# Mutating a nanobody against a peptidase inhibitor family I36 protein

The target was a peptidase inhibitor family I36 protein from Streptomyces luteireticuli.

Target sequence: MRVGFARLATCAGAVALLAGLSATSATATARVAPDSGDCRQGEFCLWDDADYQGRFGFFTSQVANLRQNGLNDNVSSVINKTDRSWCLYRDADFSGEYRVIRPGQWVPNLRNSTWGFNDMASSARPC

Starting nanobody, numbered sequentially along the chain: QVQLVESGGGPVEAGGSLRLSCAASGRISDRYTMAWFRQAPGKEREFLSVLWLRNGETSIADSVKGRFTMSRDPAKITVYLQMNGLKPEDTAVYYCAASSRRGFGVSTTESEYDDWGQGTQVTVSS

Every structure and binding outcome described here was computed, not measured.

Trial 1. Two mutations went into the nanobody's CDR3 together, Gly103Phe and Glu112Tyr, and the pair was predicted to weaken binding. Neither the starting design nor the variant could be placed reliably on the target, so there were no trustworthy contacts to compare. Aromatic rings had replaced a flexible glycine and a negatively charged side chain, and either change could have been responsible. The starting sequence remained the working design.

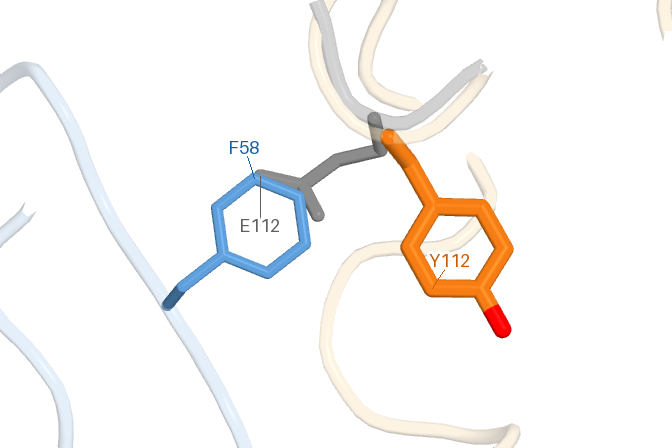
Glu112Tyr is shown near target Phe58, with the old binder laid onto the new pose, the old side chain in gray, the new one in orange and the target residue in blue. Throughout, dashed lines are the polar contacts of just the one model drawn; the text counts only contacts that most of the models share.

Trial 2. With Val106Pro in CDR3, the nanobody was predicted to bind worse, and the mutation was dropped. Its position on the target was uncertain with either residue. Proline restricts the backbone and has no amide hydrogen to donate, so the loop may have needed a conformation or a main-chain hydrogen bond that valine allowed, although that is an inference from chemistry alone.

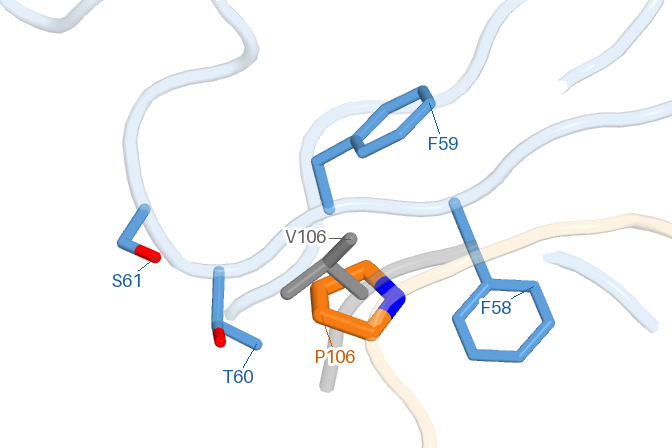
Val106Pro is shown with target Phe58, Phe59, Thr60 and Ser61.

Trial 3. Glu112Val, also in CDR3, left predicted binding essentially unchanged. Trading a carboxylate for a small hydrophobic branch did not settle the nanobody into a definite pose. The glutamate's charge seemed to matter little in this poorly placed design, but valine offered no advantage, and the working design kept Glu112.

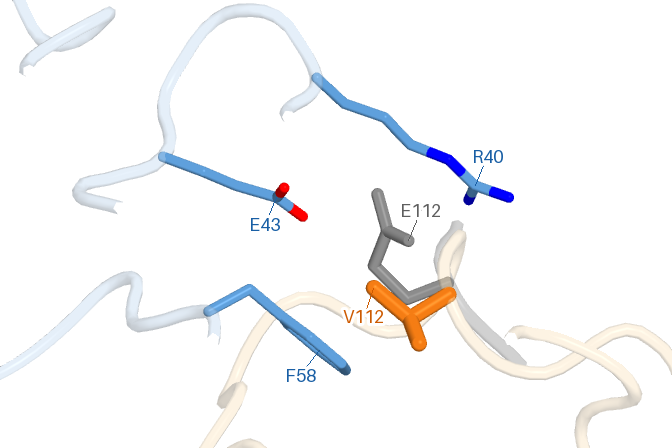
Glu112Val appears alongside target Arg40, Glu43 and Phe58.

Trial 4. The CDR3 mutation Val106Thr came out behind in the prediction and was set aside. Again the docking was too uncertain to assign contacts. Threonine has nearly the shape of valine, with a hydroxyl in place of a methyl group. Taken with the proline result, this suggested that the position preferred a hydrophobic side chain on an ordinary backbone.

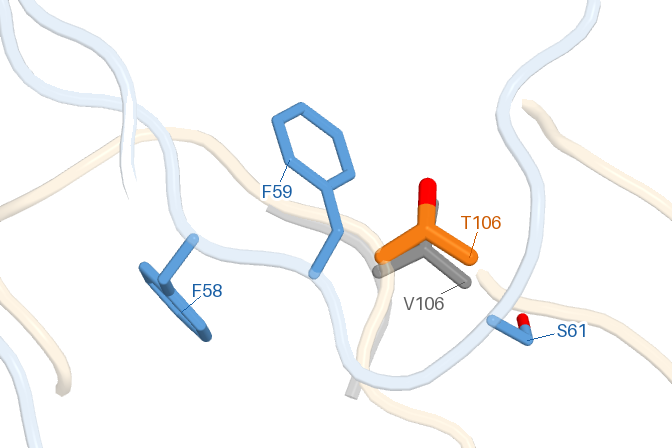
Val106Thr is drawn with target Phe58, Phe59 and Ser61.

Trial 5. Gly103Glu, made on its own in CDR3, was predicted to weaken binding, so the glycine stayed. There was no dependable model of the complex to show why. Glutamate adds both bulk and charge, and it cannot easily adopt some backbone angles open to glycine. Any of these might have disturbed the loop.

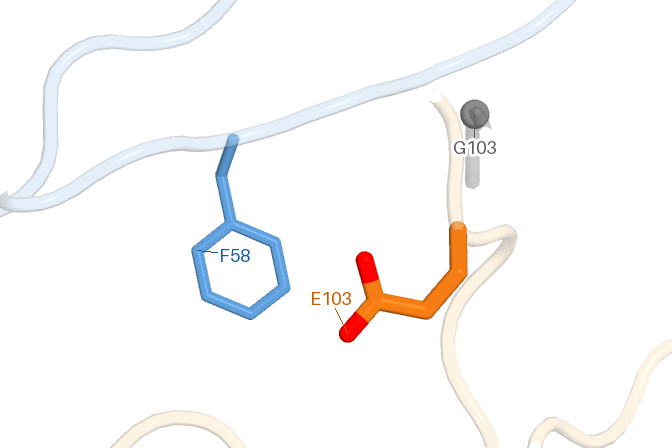
Gly103Glu is shown near target Phe58, with the old binder superimposed on the new pose.

Trial 6. Next door in CDR3, Arg102Gly gave a variant that was predicted to bind worse than the working design and was discarded. The mutation removed a long, positively charged side chain and put a second glycine beside Gly103. Lost charge and a floppier loop were both plausible causes, and without a settled pose they could not be told apart.

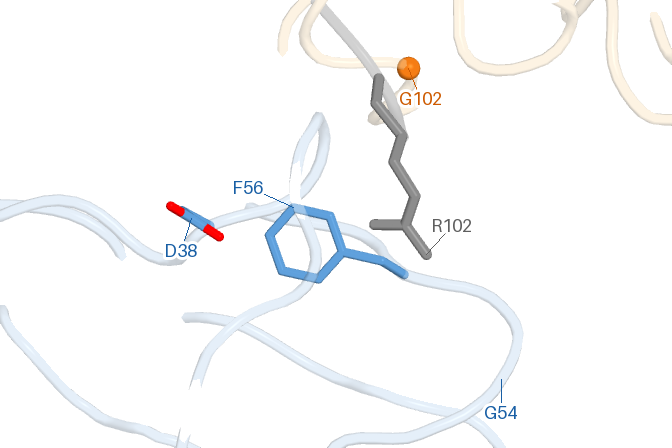
Arg102Gly is shown with target Asp38, Gly54 and Phe56.

Trial 7. Ser107Ala removed a hydroxyl from CDR3, and the variant came out behind in the prediction. Serine can hydrogen-bond within its own loop as well as to a partner, but the placement of the nanobody remained too doubtful to identify any lost interaction. Ser107 was retained.

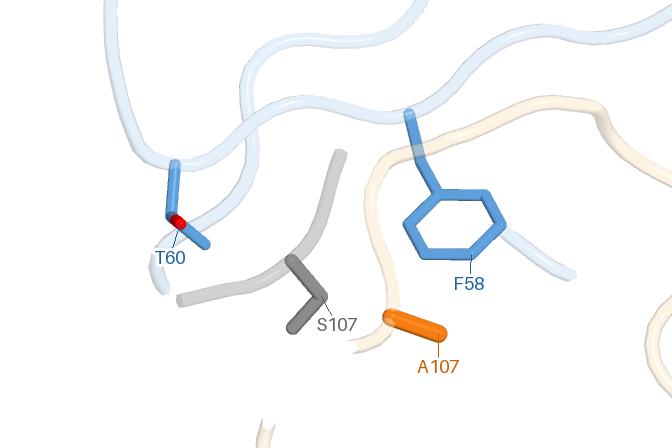
Ser107Ala appears with target Phe58 and Thr60.

Trial 8. Introducing Gly105Phe into CDR3 was predicted to weaken binding. No reliable contacts were available on either side of the comparison. A large ring directly after the nanobody's own Phe104 may have crowded the loop, or the loop may have needed the freedom of glycine. The working design was still the starting sequence.

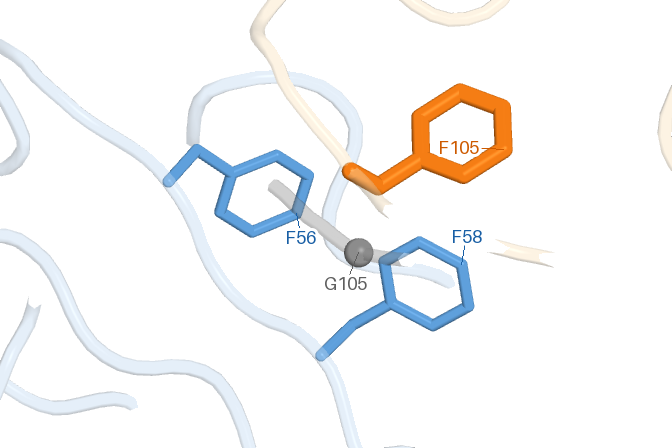
Gly105Phe is drawn with target Phe56 and Phe58, with the old binder laid onto the new pose.

Trial 9. Asp30Ser in CDR1 was combined with Phe104Met in CDR3, and this variant was predicted to bind better. For the first time the nanobody took up a well-defined position on the target. The main chain of Met104 hydrogen-bonded to the main chain of target Phe56, in a strand, and also to target Asn69, in a helix, against which the methionine packed. Ser30 made no consistent contact with the target. A flexible methionine may have fitted between strand and helix more easily than a rigid ring, letting the backbones meet. However, the mutations were never separated, and removing the negative charge at position 30 could have helped indirectly. Both were carried into the working design.

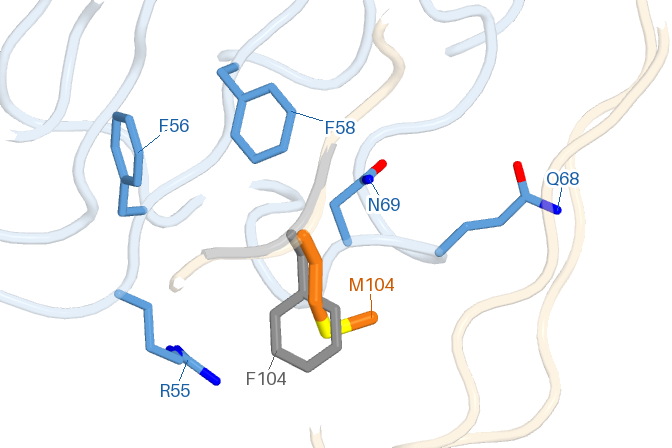
Phe104Met is shown among target Arg55, Phe56, Phe58, Gln68 and Asn69.

Trial 10. Together, Trp52Asn in CDR2 and Met104Gly in CDR3 were predicted to weaken binding greatly. In the working design, Trp52 and Met104 both rested against target Asn69, and Met104 also tied the loop to the backbone of target Phe56. The variant no longer docked in a definite way. Glycine could in principle have made the same main-chain bonds, so the likelier explanation was a loss of side-chain bulk around the helix, perhaps with a looser CDR3. The share owed to each mutation was unknown, and neither was kept.

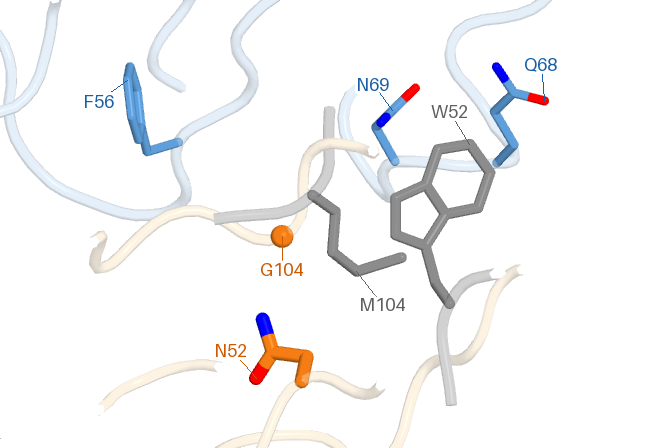
Met104Gly and Trp52Asn are shown with target Phe56, Gln68 and Asn69.

Trial 11. A variant carrying Asn55Lys in CDR2 and Arg101Asn in CDR3 came out far behind in the prediction and was rejected. Asn55 had hydrogen-bonded to the backbone of target Gln68. Arg101 had formed a salt bridge with target Glu43, hydrogen-bonded to the backbone of target Asp38, and lain against target Phe58 and Arg40, despite sharing the latter's charge. After the mutations the pose became unreliable. Asparagine at 101 lacked the charge, and probably the reach, to do the arginine's job, while lysine at 55 may have been too long for the bond to Gln68. Either could have accounted for the loss.

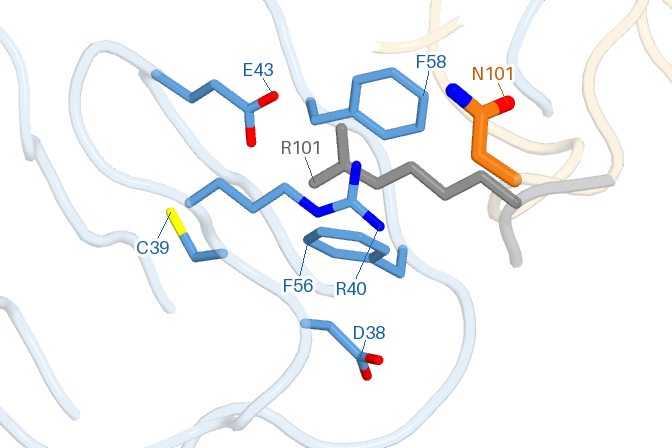
Arg101Asn is shown with target Asp38, Arg40, Glu43 and Phe58, with the variant laid onto the earlier design's pose.

Trial 12. With Gly103Arg in CDR3, the nanobody was predicted to bind far worse. Gly103 had only grazed target Phe56 and Phe58, yet replacing it left the complex without a well-defined arrangement. Glutamate had also been unfavorable here, as had the double mutant containing phenylalanine. Since opposite charges both fared poorly, the requirement was probably for small size or for glycine's backbone freedom. The working design kept Gly103.

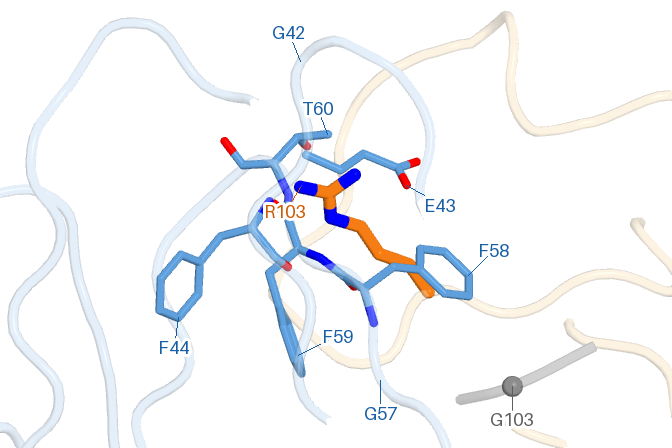
Gly103Arg is drawn with target Glu43, Phe44, Phe58 and Thr60, with the variant superimposed on the earlier design's pose.

Trial 13. Gly105Val, two residues further along CDR3, was predicted to weaken binding sharply and was not adopted. The glycine had made only glancing contact with target Phe58, Phe59 and Asn69, and the valine variant could not be placed with confidence. Phenylalanine had been disfavored here too, so the loop probably ran too close to the target, or bent too particularly, to accept a bulky side chain. Sparse contacts at a glycine need not mean there is room to fill.

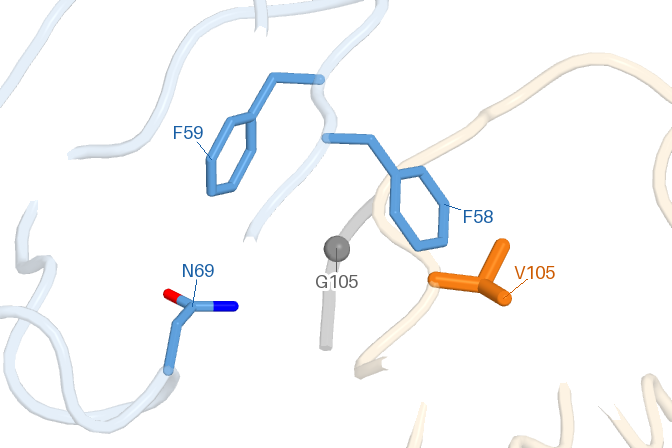
Gly105Val appears with target Phe58, Phe59 and Asn69, with the variant laid onto the earlier design's pose.

Trial 14. In CDR2, Glu57Asn came out ahead in the prediction. The glutamate had simply leaned against target Gln68, whereas the asparagine kept that packing and added a hydrogen bond to the Gln68 backbone. An amide can donate a hydrogen bond where a carboxylate cannot, and the shorter, neutral side chain probably suited the main chain of this small helix better. Asn57 joined Ser30 and Met104 in the working design.

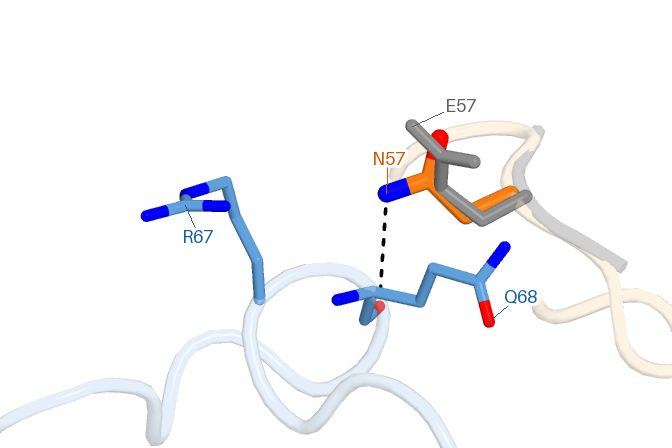
Glu57Asn is shown beside target Arg67 and Gln68.

Trial 15. The CDR3 mutation Arg102His produced a nanobody predicted to bind much worse. Arg102 had made a salt bridge with target Asp38, hydrogen-bonded to the backbone of target Gly54 and lain along target Phe56. With histidine, no dependable pose remained. Histidine is shorter and mostly uncharged at neutral pH, so it probably could not sustain those polar interactions. A need for length and positive charge would also fit the earlier result with glycine. Arg102 stayed.

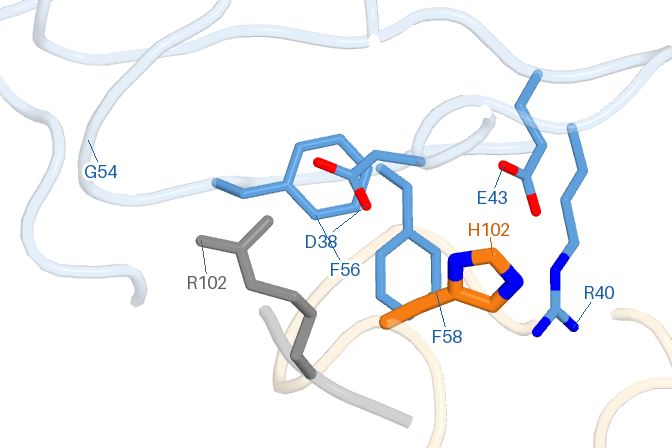
Arg102His is drawn with target Asp38, Gly54 and Phe56, with the variant overlaid on the earlier design's pose.

Trial 16. Val106Ile added a single carbon to CDR3 and was predicted to strengthen binding greatly. Valine had paired its main chain with those of target Phe58 and Thr60 while packing against target Phe59. Isoleucine preserved all of this and also reached target Val63. Elsewhere in the loop, the nanobody's Glu112 gained packing against target Phe58. The longer side chain seemed to cover the hydrophobic patch more fully, perhaps seating the whole loop better. This picture also fitted the earlier variants, since proline could not donate a backbone hydrogen bond and threonine would have brought a hydroxyl to a nonpolar surface. Ile106 entered the working design.

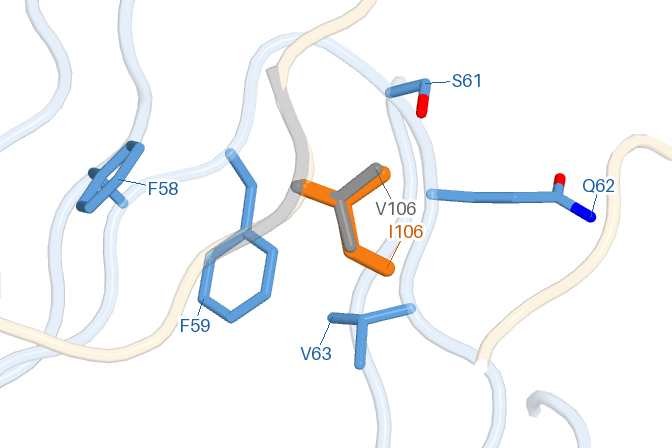
Val106Ile is shown with target Phe58, Phe59, Ser61, Gln62 and Val63.

Trial 17. Arg101Tyr and Glu112Arg, both in CDR3, put the variant far behind in the prediction. The working design had matched the target's charges reciprocally, with Arg101 bridging to target Glu43 and Glu112 to target Arg40, and both packed against target Phe58. Each also lay near a like charge, Arg101 by target Arg40 and Glu112 by target Glu43. The variant lost its defined pose. Tyrosine could not keep the salt bridge at 101, and arginine at 112 would probably have repelled Arg40, whatever it gained from Glu43. The effects were not separated, and Glu112Val had been neutral in the starting design, so the importance of Glu112 itself remained open. Neither mutation was kept.

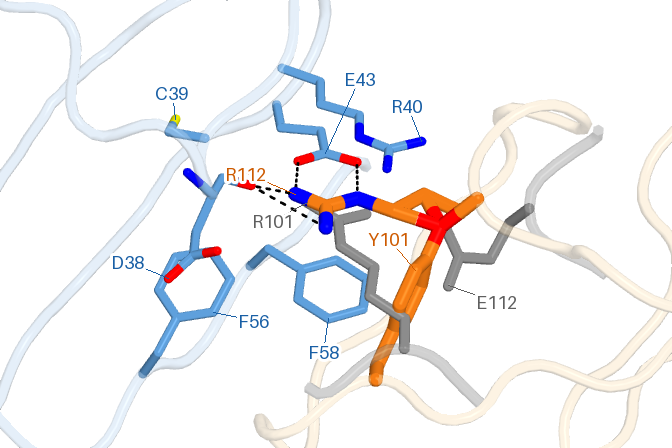
Arg101Tyr and Glu112Arg are shown with target Asp38, Arg40, Glu43 and Phe58, with the variant laid onto the earlier design's pose.

The best design was the one from trial 16, carrying Asp30Ser, Glu57Asn, Phe104Met and Val106Ile. It was predicted to bind far better than the starting nanobody, and its interface was modelled with confidence.

Final sequence: QVQLVESGGGPVEAGGSLRLSCAASGRISSRYTMAWFRQAPGKEREFLSVLWLRNGNTSIADSVKGRFTMSRDPAKITVYLQMNGLKPEDTAVYYCAASSRRGMGISTTESEYDDWGQGTQVTVSS

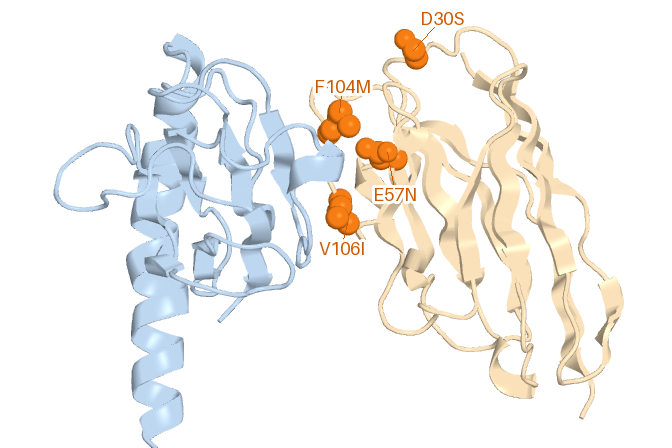
The whole final complex is shown with the target in pale blue, the nanobody in pale orange and the side chains that differ from the start as orange spheres.

Against this target, the predictions favored a CDR3 that laid its backbone along the target's Phe56 to Thr60 segment, paired through nanobody residues 104 and 106, with Thr108 adding hydrogen bonds to target Thr60. Position 106 did best with a hydrophobic side chain long enough to reach both Phe59 and Val63 of the target, isoleucine being the best tried. Methionine appeared to suit position 104, against target Asn69, although it was never tested alone. Long, positive side chains were favored at 102, facing target Asp38, and probably at 101, facing target Glu43, while Glu112 complemented target Arg40.

At the target's short helix, the favored CDR2 packed Trp52 against Gln68 and Asn69 and offered the neutral amides of Asn55 and Asn57 to the Gln68 backbone. The main chain of nanobody Thr58 also bonded to target Gln68, and framework Asp62 to target Gln62, though neither position was varied. The predictions argued against replacing the glycines at 103 and 105, placing proline or a polar residue at 106, or shortening Arg102. With less certainty about the cause, they also disfavored alanine at 107 and the paired mutations that removed Trp52 or Arg101.